# Mutating a minibinder against a RusA-like resolvase

The target is a RusA-like resolvase.

Target sequence: MSPEHTLALDWTSPPLTENQRLNRWERARRVRDVRATTALWGRRIRGARRVEVILTWVVADARKRDEDNVVPTLKALCDGLVDAGVVPDDTPRYMVKRMPVVALRRGARPHMELLVRVLDVPTSDVSASMTTEANASQRKAEA

Starting binder: SEFDRVARSAAEEYGMEPEIARNVVRILLSDQPAIPEELRRTGRLSPEGERALREAIEEFLRLQ

Computed backbone of the complex, before any changes:
């Protein structure tokens, strides 16, 4: 079973969107603050070699919302995961960034959720790379 | 609540959106178990705990 880490984000809507009307300095502050959220939270994610990242916006009504408008928030959150040292960078070798999801849950309070799933990719295991014969012993420690 | 007050103060001081500040404070408190334990036990955050939290926020924002 792949380790999963979930961050509940008490945000009723994405703090960064394609359509928002912010001046350059206001947007930079929001990018900084969103990025800081996962740079701080991500410190608890250790030993990951590659991750899958899924941002979900939970909404309580069926009003039309484009998932594309949530991407700027996902981008800043992913930058924060890199800052935290979860993975070396946000390229596909290390990070699979899924299109954000808008999920209707009637009766729930609107919020956001970030799921970070550790992907089990042998090429990202530095110890296994150095000791291929010891893969069996490393596998006992990691499985 | 004391948590809401601290989060609101951080939002104002550092120019953060309130909802973002609330999450940042919650994360920082989870990283320093003594502070949440003190808050649970006494119902309030000590001046030392509040200062430590502000310093962590400041250091973190400086690294961005």
């Amino acid at each position: 079973m792949s380790p999963e880490h979930t961050l509940a984000l008490d945000w009723t809507s994405p703090p960064l969107t394609e359509n928002q009307r912010l001046n350059r300095w206001e947007r930079a502050r929001r990018v900084r603050d969103v990025r800081a959220t996962t740079a701080l939270w991500g410190r608890r994610i250790r030993g990951a070699r590659r991750v899958e990242v899924i941002l979900t916006w939970v909404v309580a009504d069926a009003r039309k919302r484009d998932e594309d408008n949530v991407v700027p928030t996902l981008k800043a959150l992913c930058d924060g995961l890199v800052d935290a040292g979860v993975v070396p960078d946000d390229t596909p070798r290390y990070m699979v960034k899924r299109m954000p999801v808008v999920a209707l849950r009637r009766g729930a309070r609107p919020h956001m959720e970030l799921l970070v799933r550790v992907l089990d990719v042998p090429t990202s295991d530095v110890s296994a790379s150095m000791t291929t014969e010891a893969n069996a012993s490393q596998r006992k420690a990691e499985a | 609540s004391e948590f809401d007050r601290v989060a609101r103060s951080a939002a104002e001081e550092y120019g953060m959106e309130p909802e973002i500040a609330r999450n940042v404070v919650r994360i920082l408190l989870s990283d320093q178990p003594a502070i949440p334990e003190e808050l649970r036990r006494t119902g309030r955050l000590s001046p030392e705990g509040e200062r430590a939290l502000r310093e962590a926020i400041e250091e973190f924002l400086r690294l961005q």

Nothing here is measured in a lab: every structure and every outcome is a computed prediction.

## 1. Glu17→Asp

The binder's loop residue Glu17 rests against target Arg30 and forms a salt bridge with it. Glu17→Asp probably makes no difference to predicted binding. The shorter Asp keeps the bridge and adds a backbone hydrogen bond to target Asp33, while binder Glu19 loses its hydrogen bonds to target Trp11 and Thr12. Either acid seems to serve, and the starting design remains the running best.

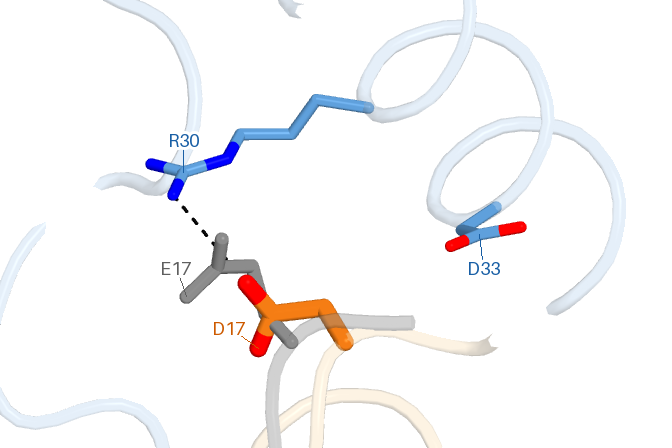
Glu17→Asp, with the old side chain in gray, the new one in orange, and target Arg30 and Asp33 in blue. Dashes in these pictures mark polar contacts in a single prediction; the description keeps to bonds found in a majority of the models.

## 2. Asn23→Arg

Asn23, in binder helix 2, touches target Leu9 and Asp10 and hydrogen-bonds to the Asp10 backbone. The binder with Asn23→Arg is predicted to underperform the running best. This mutant cannot be placed reliably on the target and is dropped. Arg may be too long to replace a compact amide against the backbone.

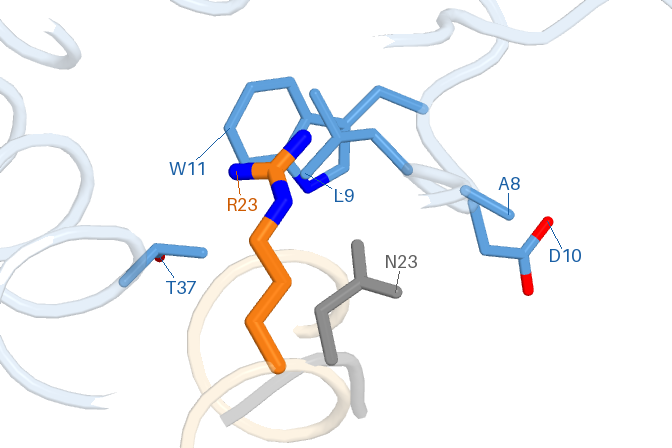
Asn23→Arg laid onto the earlier pose, with target Ala8 to Trp11 and Thr37.

## 3. Arg22→Asp

Arg22, also in binder helix 2, forms a salt bridge with target Asp10. With Arg22→Asp, the binder's modeled hold on the target loosens. No dependable bound arrangement emerges, but the charge reversal plausibly turns attraction into repulsion. Arg22 stays.

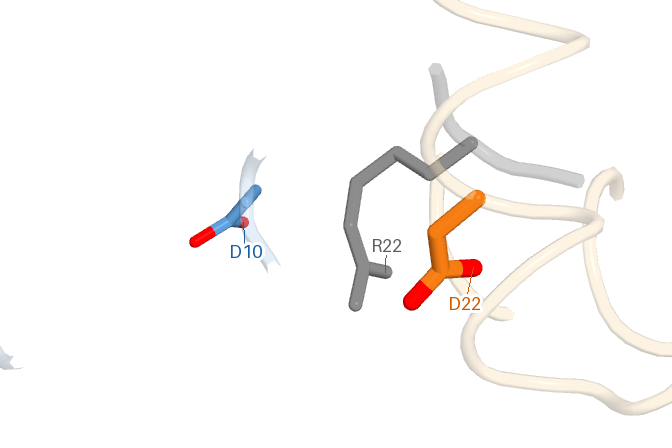
Arg22→Asp with target Asp10.

## 4. Arg26→Gln

A helical turn further along, binder Arg26 only grazes target Asp10. When Arg26→Gln is modeled, the stability of the complex is essentially unaffected. Gln makes no lasting target contact, while binder Asn23 gains hydrogen bonds to target Trp11 and the Ala8 backbone. The arginine apparently contributes little in this design, and the mutation is not kept.

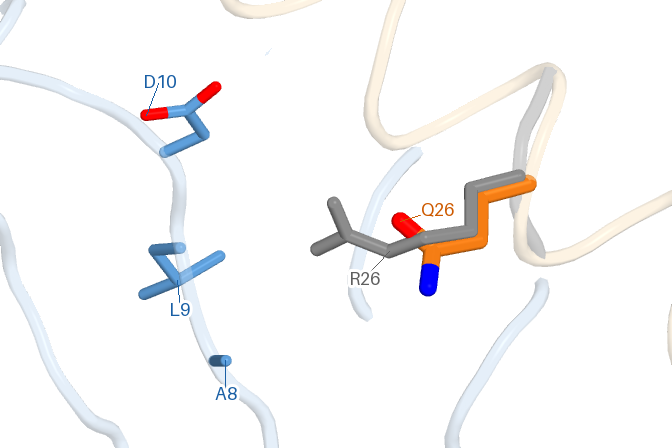
Arg26→Gln with target Ala8, Leu9 and Asp10.

## 5. Gln64→Tyr

Gln64, the binder's last residue, lies against target Arg32 and Ala36. Gln64→Tyr is expected to make no real difference to binding. The ring keeps both contacts and also reaches target Ala39, but extra packing at a potentially mobile chain end may be worth little. Gln64 is retained.

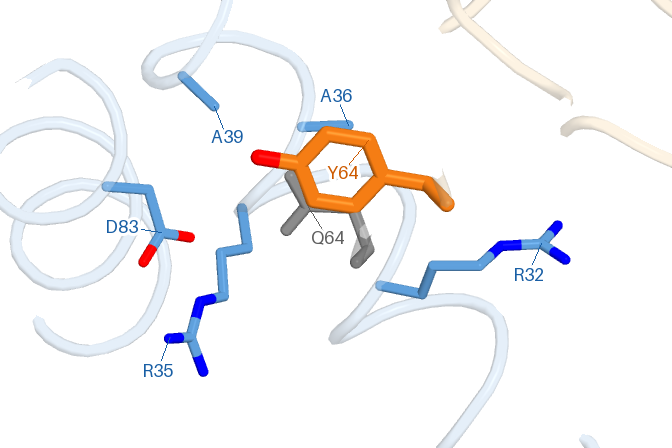
Gln64→Tyr with target Arg32, Arg35, Ala36, Ala39 and Asp83.

## 6. Asn23→Lys

This mutation replaces the binder amide that sits on target Leu9 and hydrogen-bonds to the target backbone at Asp10. The binder with Asn23→Lys is computed to fall short of the running best. Its position on the target is uncertain, and it is discarded. Lys fares as Arg does, suggesting that a long cation fits poorly here despite the nearby acid.

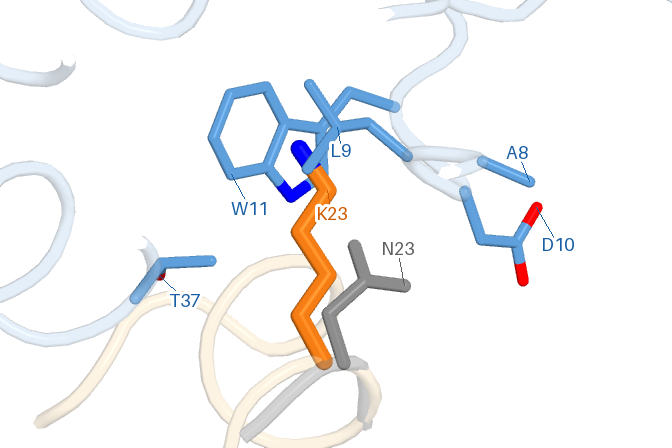
Asn23→Lys laid onto the earlier pose, with target Ala8 to Trp11 and Thr37.

## 7. Asp31→Glu

Asp31, in binder helix 2, forms a salt bridge with target Arg44. With Asp31→Glu, the predicted hold on the target is about the same. Glu only brushes target Leu40 and Arg44, while binder Arg26 gains a salt bridge to target Asp10. One bridge may compensate for the other, and the mutation is not carried forward.

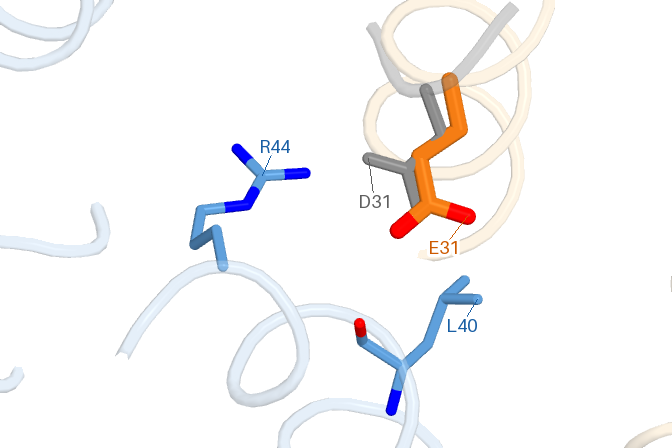
Asp31→Glu with target Leu40 and Arg44.

## 8. Glu17→Gly

Here the binder loses the loop side chain that pairs with target Arg30. When Glu17→Gly is modeled, the complex is destabilized. The mutant has no trustworthy placement and is set aside. Since Asp is tolerated here, the likely cost is the missing charge, a floppier loop, or both.

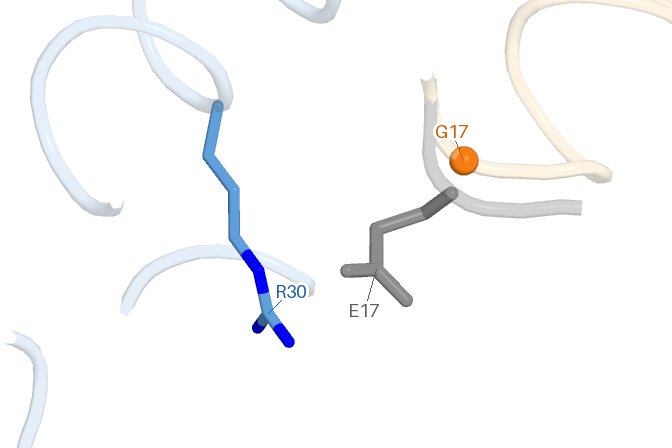
Glu17→Gly laid onto the earlier pose, with target Arg30.

## 9. Pro36→Gly

Pro36, in binder helix 3, has no persistent contact with the target. Pro36→Gly is predicted to improve binding, and this mutant becomes the running best. Gly makes no regular contact either, but binder Asn23 gains hydrogen bonds to target Trp11 and the Ala8 backbone, and binder Arg26 bridges to target Asp10. Removing the rigid proline may let helix 2 settle differently. Both gains appear separately in mutants 4 and 7 without benefit, so they are at best a partial explanation.

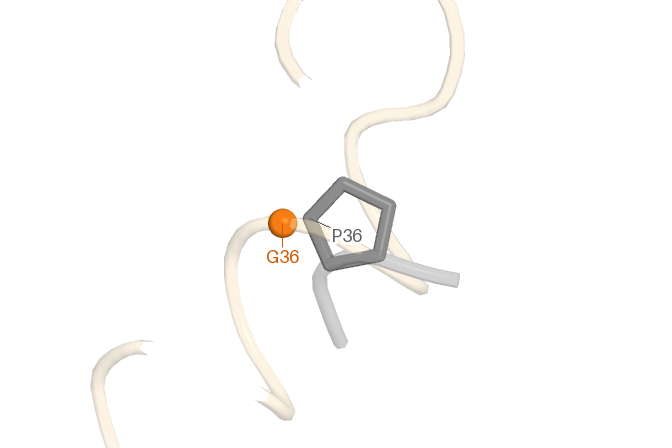
Pro36→Gly, with no target residue near enough to draw.

## 10. Leu29→Phe

Leu29 belongs to binder helix 2 but does not consistently reach the target. The binder with Leu29→Phe is expected to underperform the running best, so Leu stays. Phe also remains off the interface, and binder Asn23 loses its new hydrogen bonds to target Ala8 and Trp11. The bulkier ring may disturb how the helix sits.

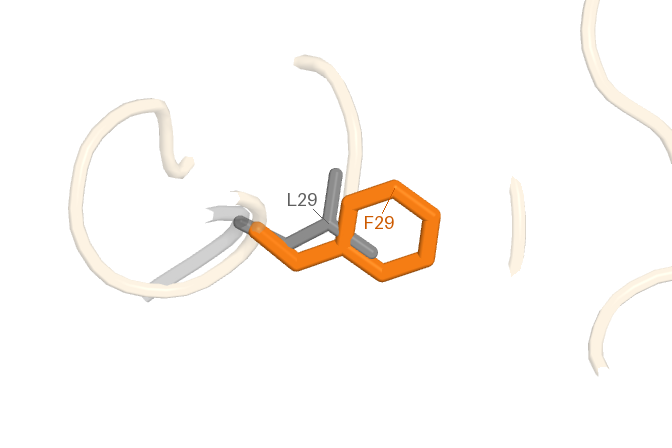
Leu29→Phe, with no target residue near enough to draw.

## 11. Glu17→Gly with Gly36 in place

In the running best, binder Glu17 still lies against target Arg30 in a salt bridge. With Glu17→Gly, the computed hold on the target loosens sharply. Again the binder cannot be positioned with confidence, and the mutation is dropped. Gly36 evidently does not make up for the lost acid or the added loop flexibility.

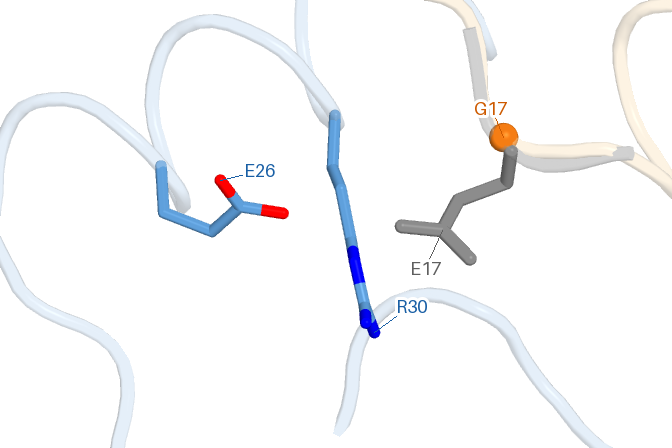
Glu17→Gly laid onto the earlier pose, with target Glu26 and Arg30.

## 12. Glu19→Arg and Phe60→His

Glu19, in binder helix 2, touches target Trp11, makes a backbone hydrogen bond to it, and hydrogen-bonds to target Thr12. Phe60, in binder helix 4, covers target Ala39, Leu40 and Arg43. When Glu19→Arg and Phe60→His are modeled together, the complex is about as stable as before, and neither is kept.

Arg19 retains the Trp11 contacts, touches target Pro15 and hydrogen-bonds to the target backbone at Ser13, but brings its positive charge near target Arg30. His60 lies on target Ala36, Ala39 and Leu40 and hydrogen-bonds to Arg43. Gains and losses may cancel, though the individual effects cannot be separated.

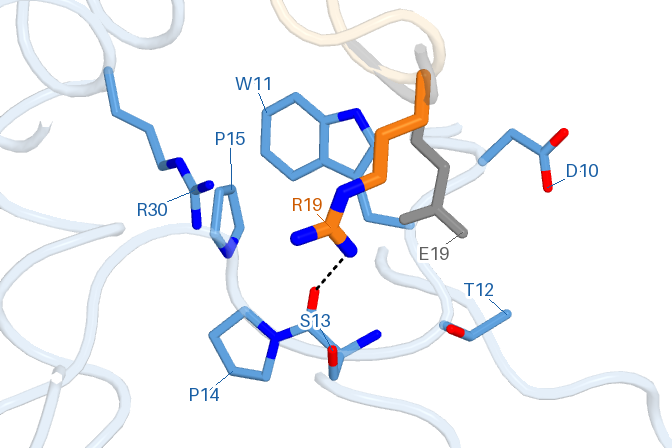
Glu19→Arg with target Asp10 to Pro15 and Arg30.

## 13. Ile20→Val and Ser30→Glu

In binder helix 2, Ile20 touches target Trp11 and Asp33, and Ser30 hydrogen-bonds to target Arg44. Together, Ile20→Val and Ser30→Glu greatly improve predicted binding, and both enter the running best.

Val20 touches only target Asp33, and Glu30 forms a salt bridge with target Arg44. The binder also shifts: its Glu59 settles on target Leu40 and Arg43, and its Arg22 nears the like-charged target Arg109. Binder Tyr14 loses a backbone hydrogen bond to target Arg32, and binder Met16 and Glu17 stop packing against target Asp33 and Arg30, respectively. The new charge pair may anchor the helix while the smaller Val lets it move, but neither mutation can be credited alone.

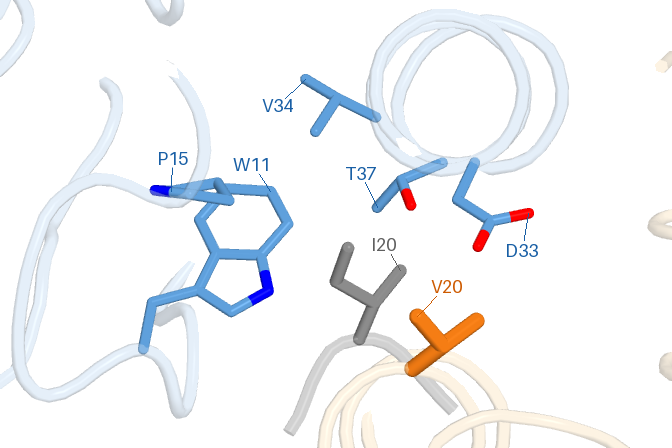
Ile20→Val with target Trp11, Pro15, Asp33, Val34 and Thr37.

## 14. Asp31→Ala

Binder Asp31 now shares target Arg44 with binder Glu30, each forming a salt bridge. The binder with Asp31→Ala is predicted to fall far below the running best. It finds no reliable placement and is rejected. Given that Glu is tolerated here in the starting design, the carboxylate seems to matter, and the neighboring acid does not cover its loss.

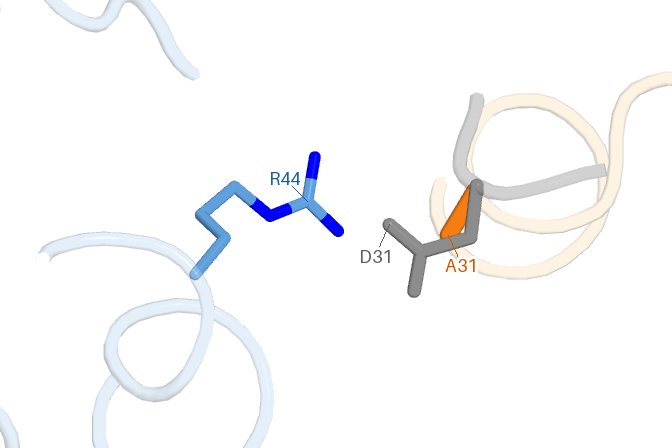
Asp31→Ala laid onto the earlier pose, with target Arg44.

## 15. Glu30→Trp

Binder Glu30 supplies the other salt bridge to target Arg44. With Glu30→Trp, the modeled hold on the target loosens greatly, so Glu stays. Trp leans on Arg44 without pairing with its charge, and binder Ile27 loses touch with target Leu7. Aromatic bulk appears to be a poor substitute for the acid.

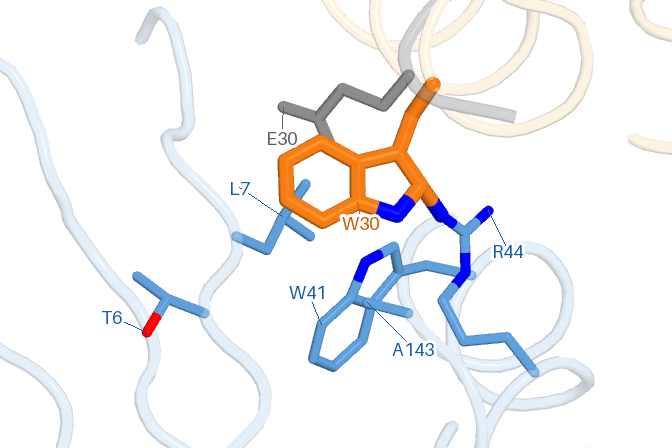
Glu30→Trp with target Thr6, Leu7, Trp41, Arg44 and Ala143.

## 16. Glu59→Lys

Glu59, in binder helix 4, rests on target Leu40 and Arg43 and forms a salt bridge with the latter. When Glu59→Lys is modeled, the complex is strongly destabilized, and the mutant is dropped. Lys holds no lasting contact, probably because Arg43 repels it. Binder Leu28 and Phe60 move onto target Leu40, with Phe60 leaving target Asp33 and Thr37.

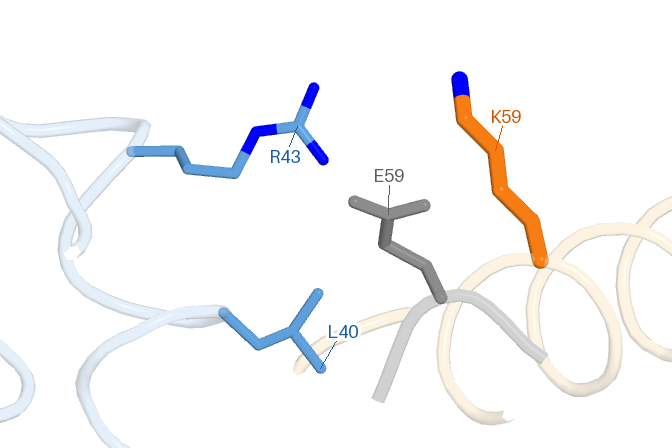
Glu59→Lys with target Leu40 and Arg43.

## 17. Ile27→Ser

Ile27, in binder helix 2, nestles against target Leu7, Leu40 and Trp41. Ile27→Ser is expected to impair binding severely. No convincing bound arrangement is found, and Ile is retained. A small polar side chain presumably leaves this hydrophobic patch uncovered.

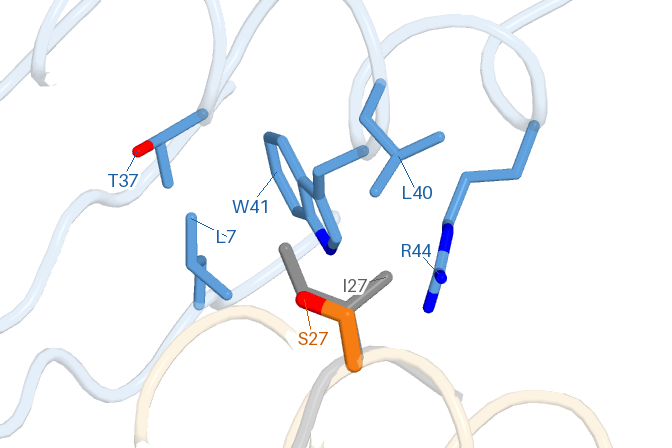
Ile27→Ser laid onto the earlier pose, with target Leu7, Thr37, Leu40, Trp41 and Arg44.

## 18. Glu2→Pro

Glu2, at the start of binder helix 1, makes no sustained target contact. The binder with Glu2→Pro is predicted to outbind the running best and replaces it. Pro also stays off the interface, while binder Gln64 takes over from binder Leu63 against target Ala36. The contacts do not explain the gain, though proline often suits the first turn of a helix and may steady it.

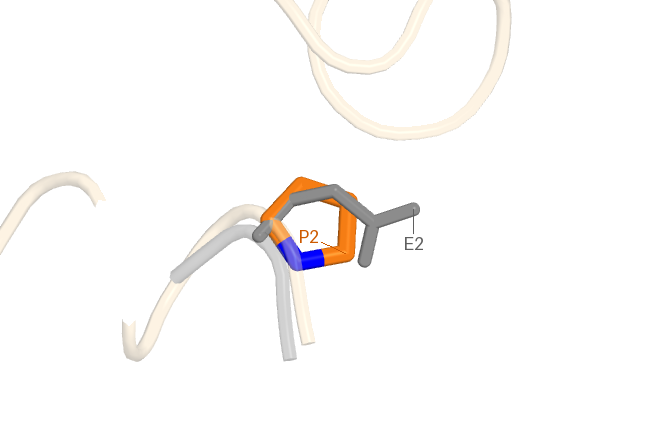
Glu2→Pro, with no target residue near enough to draw.

## The final design

The overall best is mutant 18, which carries Glu2→Pro, Ile20→Val, Ser30→Glu and Pro36→Gly. It is predicted to bind far better than the starting design, with a confidently modeled interface.

Final binder: SPFDRVARSAAEEYGMEPEVARNVVRILLEDQPAIGEELRRTGRLSPEGERALREAIEEFLRLQ

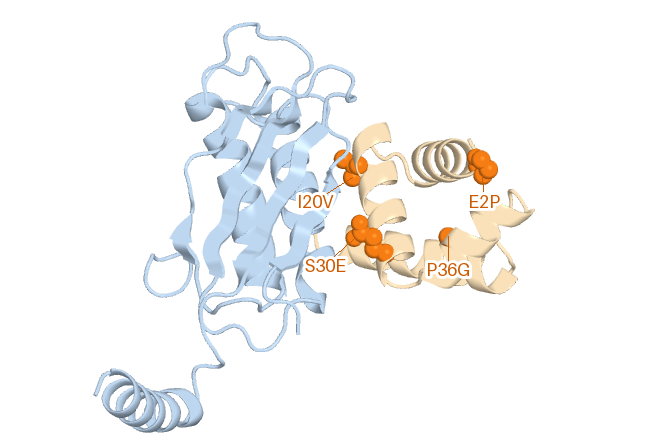
The whole final complex, with the target in pale blue, the binder in pale orange and the mutated side chains as orange spheres.

## What this target wants from a binder

The predictions favor acidic side chains facing the target's helical arginines. Binder Glu30 and Asp31 pair with target Arg44, binder Glu59 with target Arg43, and binder Glu17 with target Arg29 (Arg30 in the starting pose). Target Asp10 calls for the opposite charge, supplied by binder Arg22 and Arg26, with the clearer evidence for Arg22.

Between these charges, the predictions favor a hydrophobic side chain at binder position 27, against target Leu7, Leu40 and Trp41, and a compact amide at binder position 23, hydrogen-bonded to the target backbone. Binder Val20, Phe60, Leu63 and Gln64 add packing along the target helix, though none is shown to be essential. Away from the interface, binder Pro2 and Gly36 are both favored.

The changes to avoid in the binder, by these predictions, are charge reversal at 22 or 59, Gly at 17, a long cation at 23, Ser at 27, Phe at 29, Trp at 30 and Ala at 31.